The target is a PTS EIIA type-1 domain-containing protein from Peptostreptococcaceae.

Target sequence: MFPIFKKKKKQEVITSCISGKIVPIEKVNDGVFSAKILGEGVGIYPHEEIVLSPCDGEIVSVMQETKHAIGIKTSNNMEILIHVGINTVSMKGLGFDIFVKEGDKVSKGDKLISFSRTLIKDNNLDDVVIMVVTNSDQFENIDFKTDIDEVSNDTIILSLDNK

Starting minibinder: SLDNLTPVIIEKMSTSSVEVYDLLFEKDGAEVSIRVARKKGAPVFHVLSARLRDAEGRPTDLDVEGVTIPVPPTEAALVDAMRKTSEELVRRL

All structures and binding changes here are a computer model's predictions, not measurements.

The first candidate is Leu24→Phe, on the binder's second strand, where leucine rests against the target's Ser90 and Lys92. Predicted binding is weaker than for the starting design, which stays the parent. Phenylalanine also reaches target Thr66 and Val89, but binder Glu11 loses its hydrogen bond to Thr66, so the ring may be disturbing its neighbors.

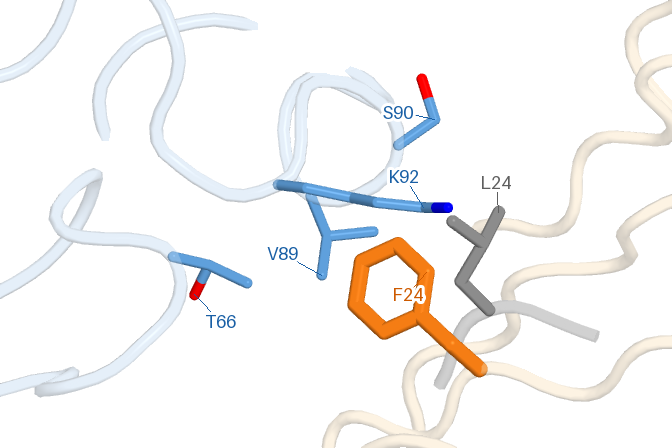
Leu24→Phe beside target Thr66, Val89, Ser90 and Lys92, with the old side chain gray, the new one orange and target residues blue. These views use one predicted model apiece and draw its polar contacts as dashes; the discussion ignores those that don't recur across predictions.

Next comes Ser17→Thr/Asp22→Asn. Ser17, in a binder loop, hydrogen-bonds to target Glu79 and Thr134, while Asp22, on the second strand, touches target Met63 and Val89 and hydrogen-bonds to His68. The pair ranks worse. Thr17 misses the bond to Thr134's backbone, and the uncharged Asn22 gives up the bond to His68. Either loss could be responsible.

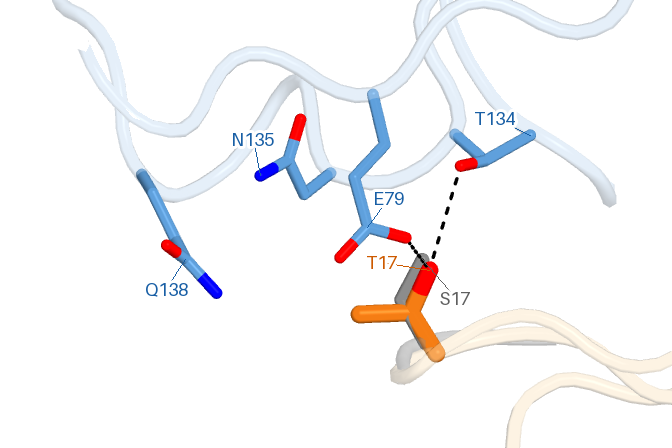
Ser17→Thr with target Glu79, Thr134, Asn135 and Gln138.

Glu11→Tyr changes a first-strand residue that lies along target Met63, Glu65 and Thr66, hydrogen-bonding to the backbone from Gln64 to Thr66 and to Thr66's side chain. This candidate is predicted to bind more weakly. Tyrosine shifts toward target Val62 and Met63 and loses the bonds to Glu65 and Thr66. A carboxylate probably suits this loop's hydrogen-bond donors well enough to outweigh sitting near the negative Glu65.

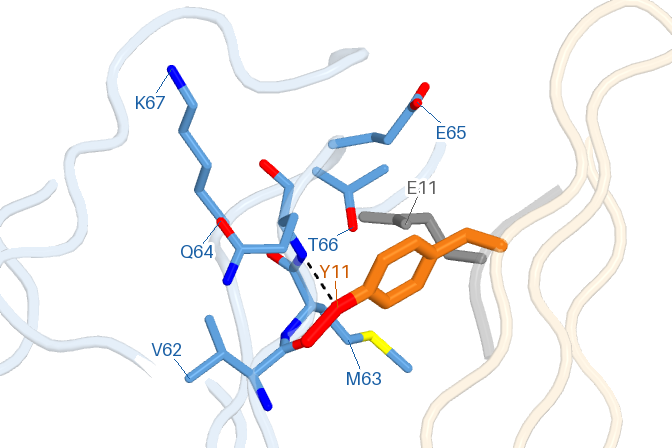
Glu11→Tyr with the target stretch from Val62 to Lys67.

Glu11→Met/Ser33→Gly replaces the same loop-binding glutamate along with a third-strand serine that only grazes target Asn87, Val89 and Ser90. Predicted binding is far weaker. The model cannot place this binder reliably, so there are no new contacts to interpret. Methionine cannot reproduce the carboxylate's hydrogen bonds, and glycine may loosen the strand, but their effects cannot be separated.

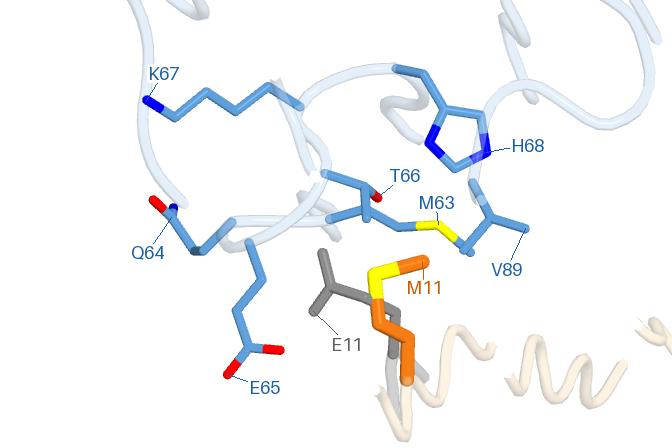
Glu11→Met with target Met63 through His68 and Val89.

In Arg53→Tyr/Asp61→Asn, the binder's fourth-strand arginine starts out hydrogen-bonded to the backbone of target Asn123, and its fifth-strand aspartate just brushes target Asn87. Together the mutations are predicted to be deleterious. Tyr53 only skims target Asn87, Ser90 and Leu125, and Asn61 has no consistent partner. The lost backbone bond is a plausible cost, although neither mutation is tried alone.

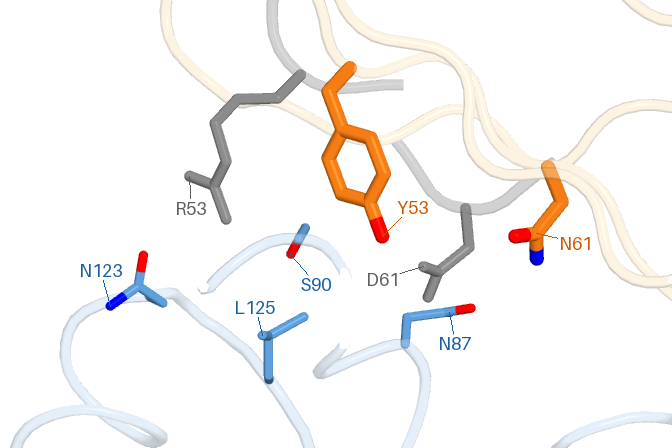
Arg53→Tyr/Asp61→Asn with target Asn87, Ser90, Asn123 and Leu125.

Leu24→Tyr returns to the leucine beside target Ser90 and Lys92. It ranks worse than the parent. Tyrosine spreads onto target Thr66 and Val89 and hydrogen-bonds to the backbone of Val89 and Lys92, while binder Glu11 loses its packing against Thr66. With phenylalanine faring similarly, an aromatic ring seems a poor fit here despite the added contacts.

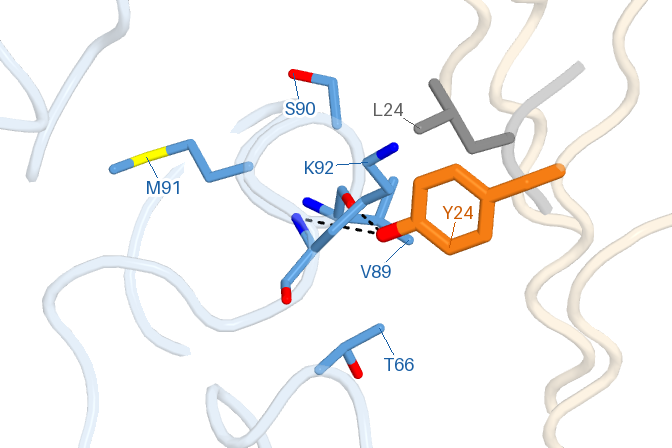
Leu24→Tyr with target Thr66 and Val89 through Lys92.

Val18→Leu enlarges a second-strand side chain that sits against target Leu38 and Thr134. The candidate is predicted to bind more weakly. Leucine keeps both partners, but binder Lys39 loses its hydrogen bond to Thr134's backbone. Valine's compact, beta-branched shape may fit the strand and this small patch better.

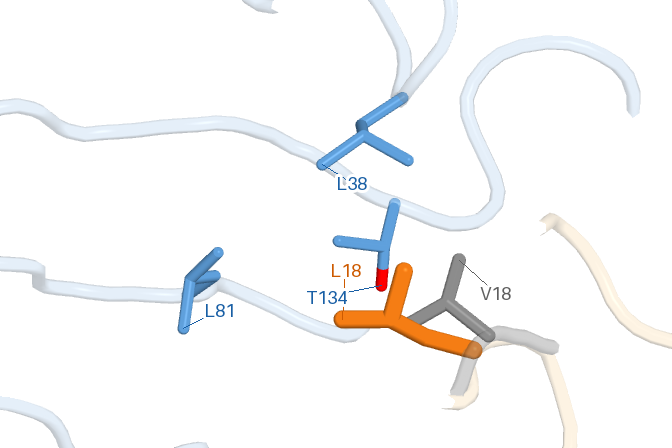
Val18→Leu with target Leu38, Leu81 and Thr134.

Val18→Asn puts an amide at that same contact with target Leu38 and Thr134. This time predicted binding is much weaker. Asparagine retains only Leu38 and makes no hydrogen bond to the target in return. Taken with the leucine result, this suggests the position needs both nonpolar character and valine's shape.

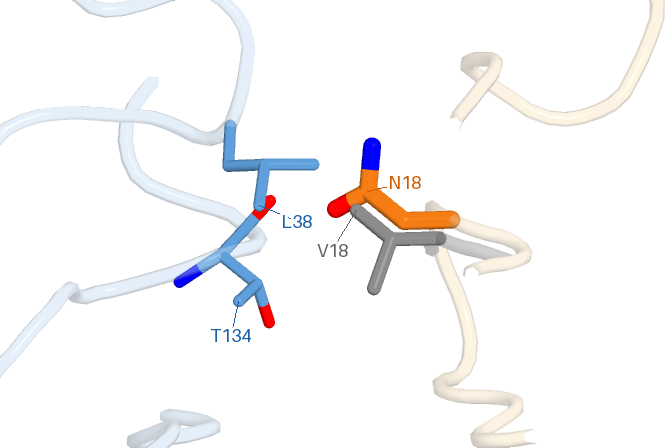
Val18→Asn with target Leu38 and Thr134.

Leu24→Ile/Glu31→Asp alters two binder residues that meet target Lys92: the leucine, which also touches Ser90, and a third-strand glutamate that forms a salt bridge. The combination is predicted to be roughly neutral, and the parent is kept. Ile24 stays against Lys92 but leaves Ser90, and Asp31 preserves the salt bridge. Keeping an aliphatic group and a negative charge beside this lysine appears to be enough.

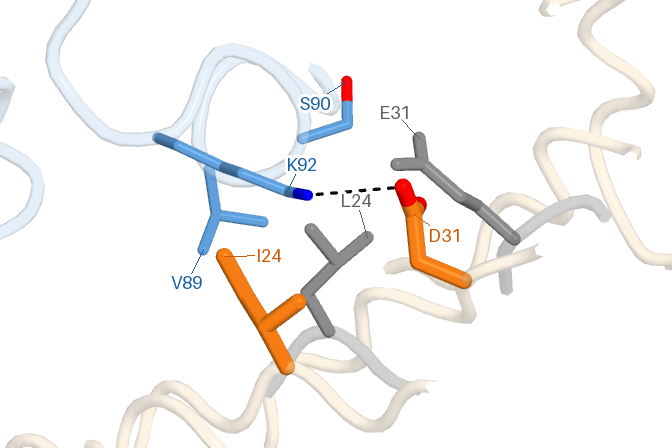
Leu24→Ile/Glu31→Asp with target Val89, Ser90 and Lys92.

Ser49→Tyr, on the binder's fourth strand, replaces a hydroxyl that hydrogen-bonds to target Asn87. Predicted binding is essentially unchanged, so the serine stays. Tyrosine leans against Asn87 instead, and that packing may make up for the missing bond.

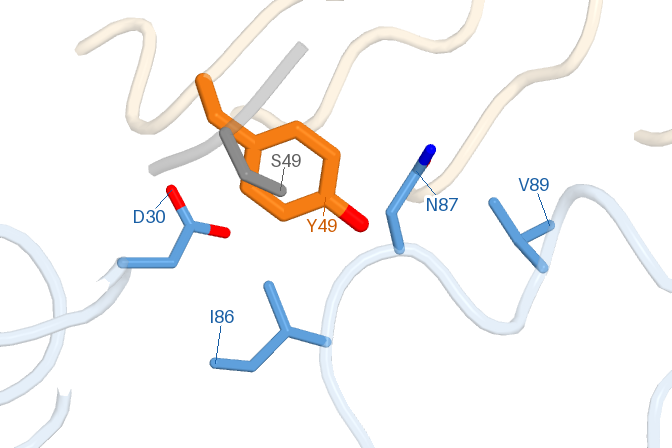
Ser49→Tyr with target Asp30, Ile86, Asn87 and Val89.

Ser33→Thr adds a methyl group to the binder serine that lies just within reach of target Asn87, Val89 and Ser90. The mutation is predicted to be deleterious. Threonine makes firmer contact with Val89 and Ser90 and nothing is lost elsewhere, so the contacts leave this result unexplained.

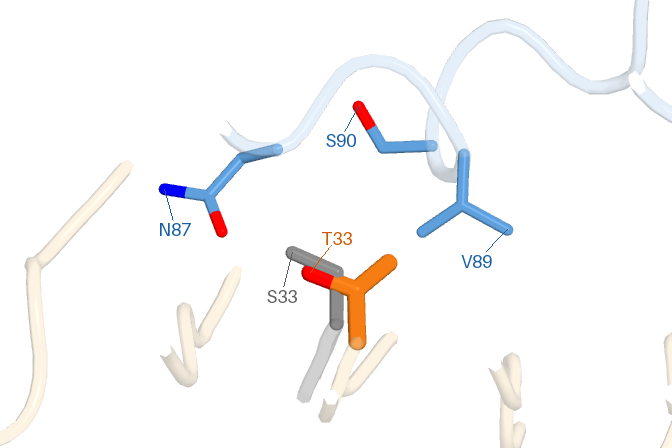
Ser33→Thr with target Asn87, Val89 and Ser90.

With Glu11→Leu, the glutamate bonded to the target's Gln64–Thr66 loop is changed on its own. The candidate ranks far worse. Leucine touches target Met63 and Val89 but offers the loop no hydrogen bonds. Tyrosine, methionine and leucine all lack the carboxylate, and each appears in a lower-ranked candidate, which points to those bonds as an anchor.

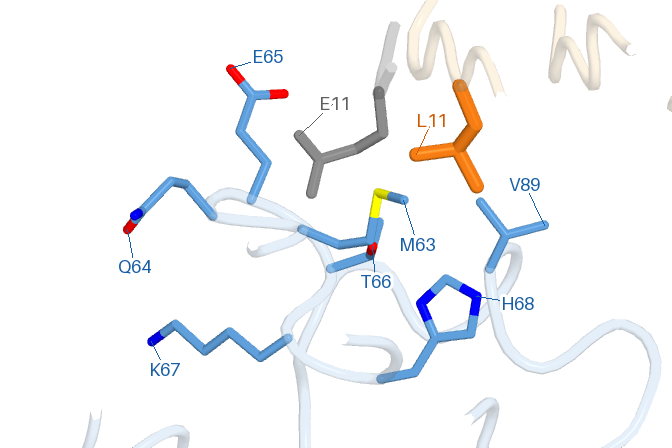
Glu11→Leu with target Met63 through His68 and Val89.

Ile9→Glu introduces a charge on the binder's first strand, where isoleucine nestles against target Thr66 and Lys92. It is predicted to bind far more weakly. The glutamate hardly engages the target and forms no salt bridge with Lys92, and binder Glu11 loses its bond to Thr66's side chain. Lost nonpolar packing and another negative charge near target Glu65 are both likely contributors.

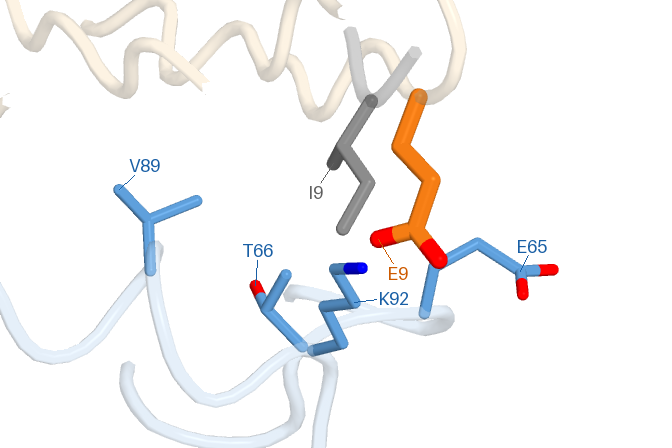
Ile9→Glu with target Glu65, Thr66, Val89 and Lys92.

Lys39→Arg changes a third-strand lysine that lies against target Leu38 and hydrogen-bonds to the backbone of Thr134. Predicted binding is stronger, and this becomes the parent. Arginine keeps the backbone bond and moves its packing to target Ile37. Nearby, binder Thr15 gains contact with target Glu79 and Thr134 as Ser17 loses its side-chain bonds to them. A similar exchange accompanies the neutral Ser49→Tyr, so it may not account for the gain.

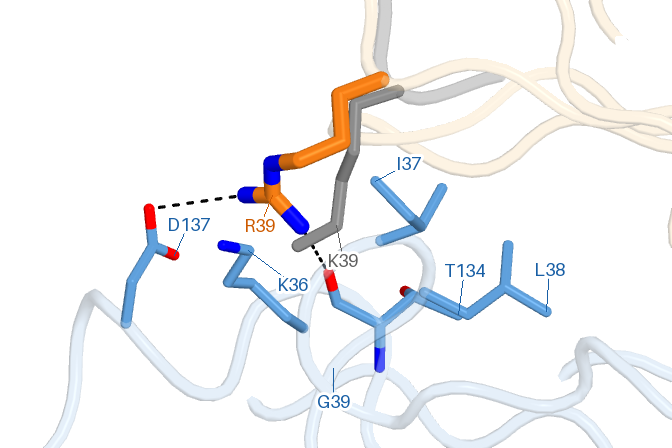
Lys39→Arg with target Lys36 through Gly39, Thr134 and Asp137.

Ala37→Gly/Arg39→Lys trims a third-strand alanine, now only lightly touching target Leu38, and reverses the arginine that contacts target Ile37 and Thr134. The candidate ranks better and takes over as parent. Gly37 is barely in contact with Ile37 and Leu38, while Lys39 rests on Leu38 and hydrogen-bonds to the backbone of both Leu38 and Thr134. This sequence differs from the start only by Ala37→Gly, so glycine accounts for the gain over that design, perhaps by giving the target's Leu38 loop more room.

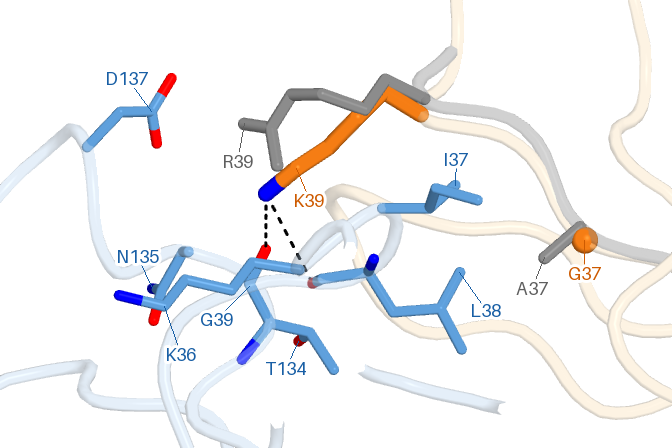
Ala37→Gly/Arg39→Lys with target Lys36 through Gly39, Thr134 and Asn135.

Arg35→Glu reverses the charge of a third-strand residue that hydrogen-bonds to target His83. The mutation is predicted to be beneficial and is carried forward with Gly37. Glutamate hydrogen-bonds to both His68 and His83 of the target. Histidines can donate hydrogen bonds and sometimes carry positive charge, so a carboxylate is plausibly a better partner for this pair than arginine.

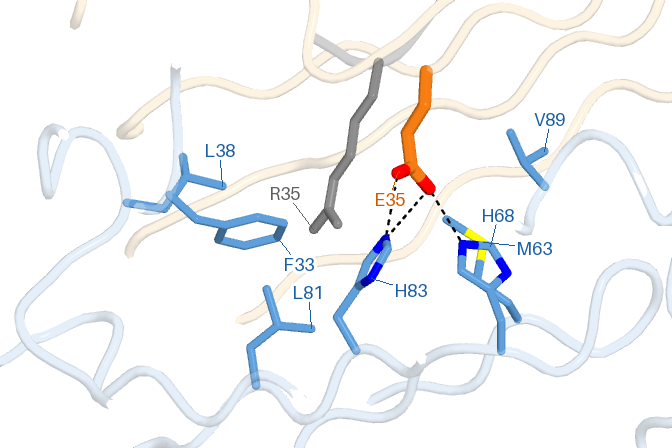
Arg35→Glu with target His68, His83 and neighboring Phe33, Leu38 and Met63.

Met13→Gln/Arg51→Ala involves two separate sites. Binder Met13, on the first strand, fills a largely nonpolar patch of target Ser61, Met63, Ala69, Ile70 and Leu81. Binder Arg51, on the fourth, lies against target Ser90 and Leu125 and hydrogen-bonds to Asn123's backbone. Predicted binding is far weaker. Gln13 hydrogen-bonds to Ser61 and the Ile70 backbone but loses Met63, and binder Ser14 loses its backbone bond to Ser61. Ala51 touches only target Asn87. Burying an amide and removing the arginine's reach could each be costly.

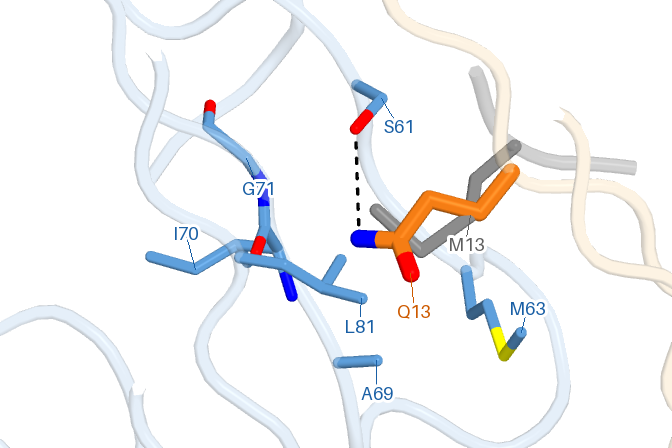
Met13→Gln with target Ser61, Met63, Ala69, Ile70 and Leu81.

The best design overall is the starting binder with Arg35→Glu/Ala37→Gly. It ranks far better than the start, and its interface is predicted with confidence.

Final sequence: SLDNLTPVIIEKMSTSSVEVYDLLFEKDGAEVSIEVGRKKGAPVFHVLSARLRDAEGRPTDLDVEGVTIPVPPTEAALVDAMRKTSEELVRRL

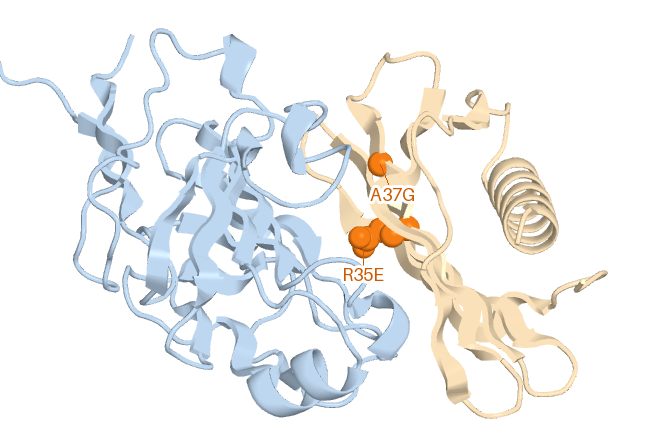
The final complex, with the target pale blue, the binder pale orange and side chains that differ from the start as orange spheres.

For this target, the predictions favor two carboxylate anchors on the binder: Glu11 for the target's Gln64–Thr66 loop and Glu35 for its His68 and His83. They also favor nonpolar side chains of the right shape, with isoleucine at binder position 9, valine at 18 against target Leu38 and Thr134, and leucine or probably isoleucine at 24. Near target Leu38, glycine is preferred at binder position 37, with lysine or arginine at 39 reaching the Thr134 backbone.

The best design also keeps binder Met13 in the nonpolar patch, Ser14 through Ser16 bonded to target Ser61 and Glu79, Asp22 beside target Met63, an acid at 31 facing target Lys92, and Arg51 and Arg53 reaching target Asn123. Support for these is less direct, since they are changed only in pairs or not at all. Binder position 49 accepts either serine or tyrosine.

The predictions argue against nonpolar or aromatic replacements for binder Glu11, a negative charge at 9, leucine or asparagine at 18, aromatic rings at 24 and threonine at 33. Extra contacts alone are a poor guide here, since several candidates gain them and still rank worse.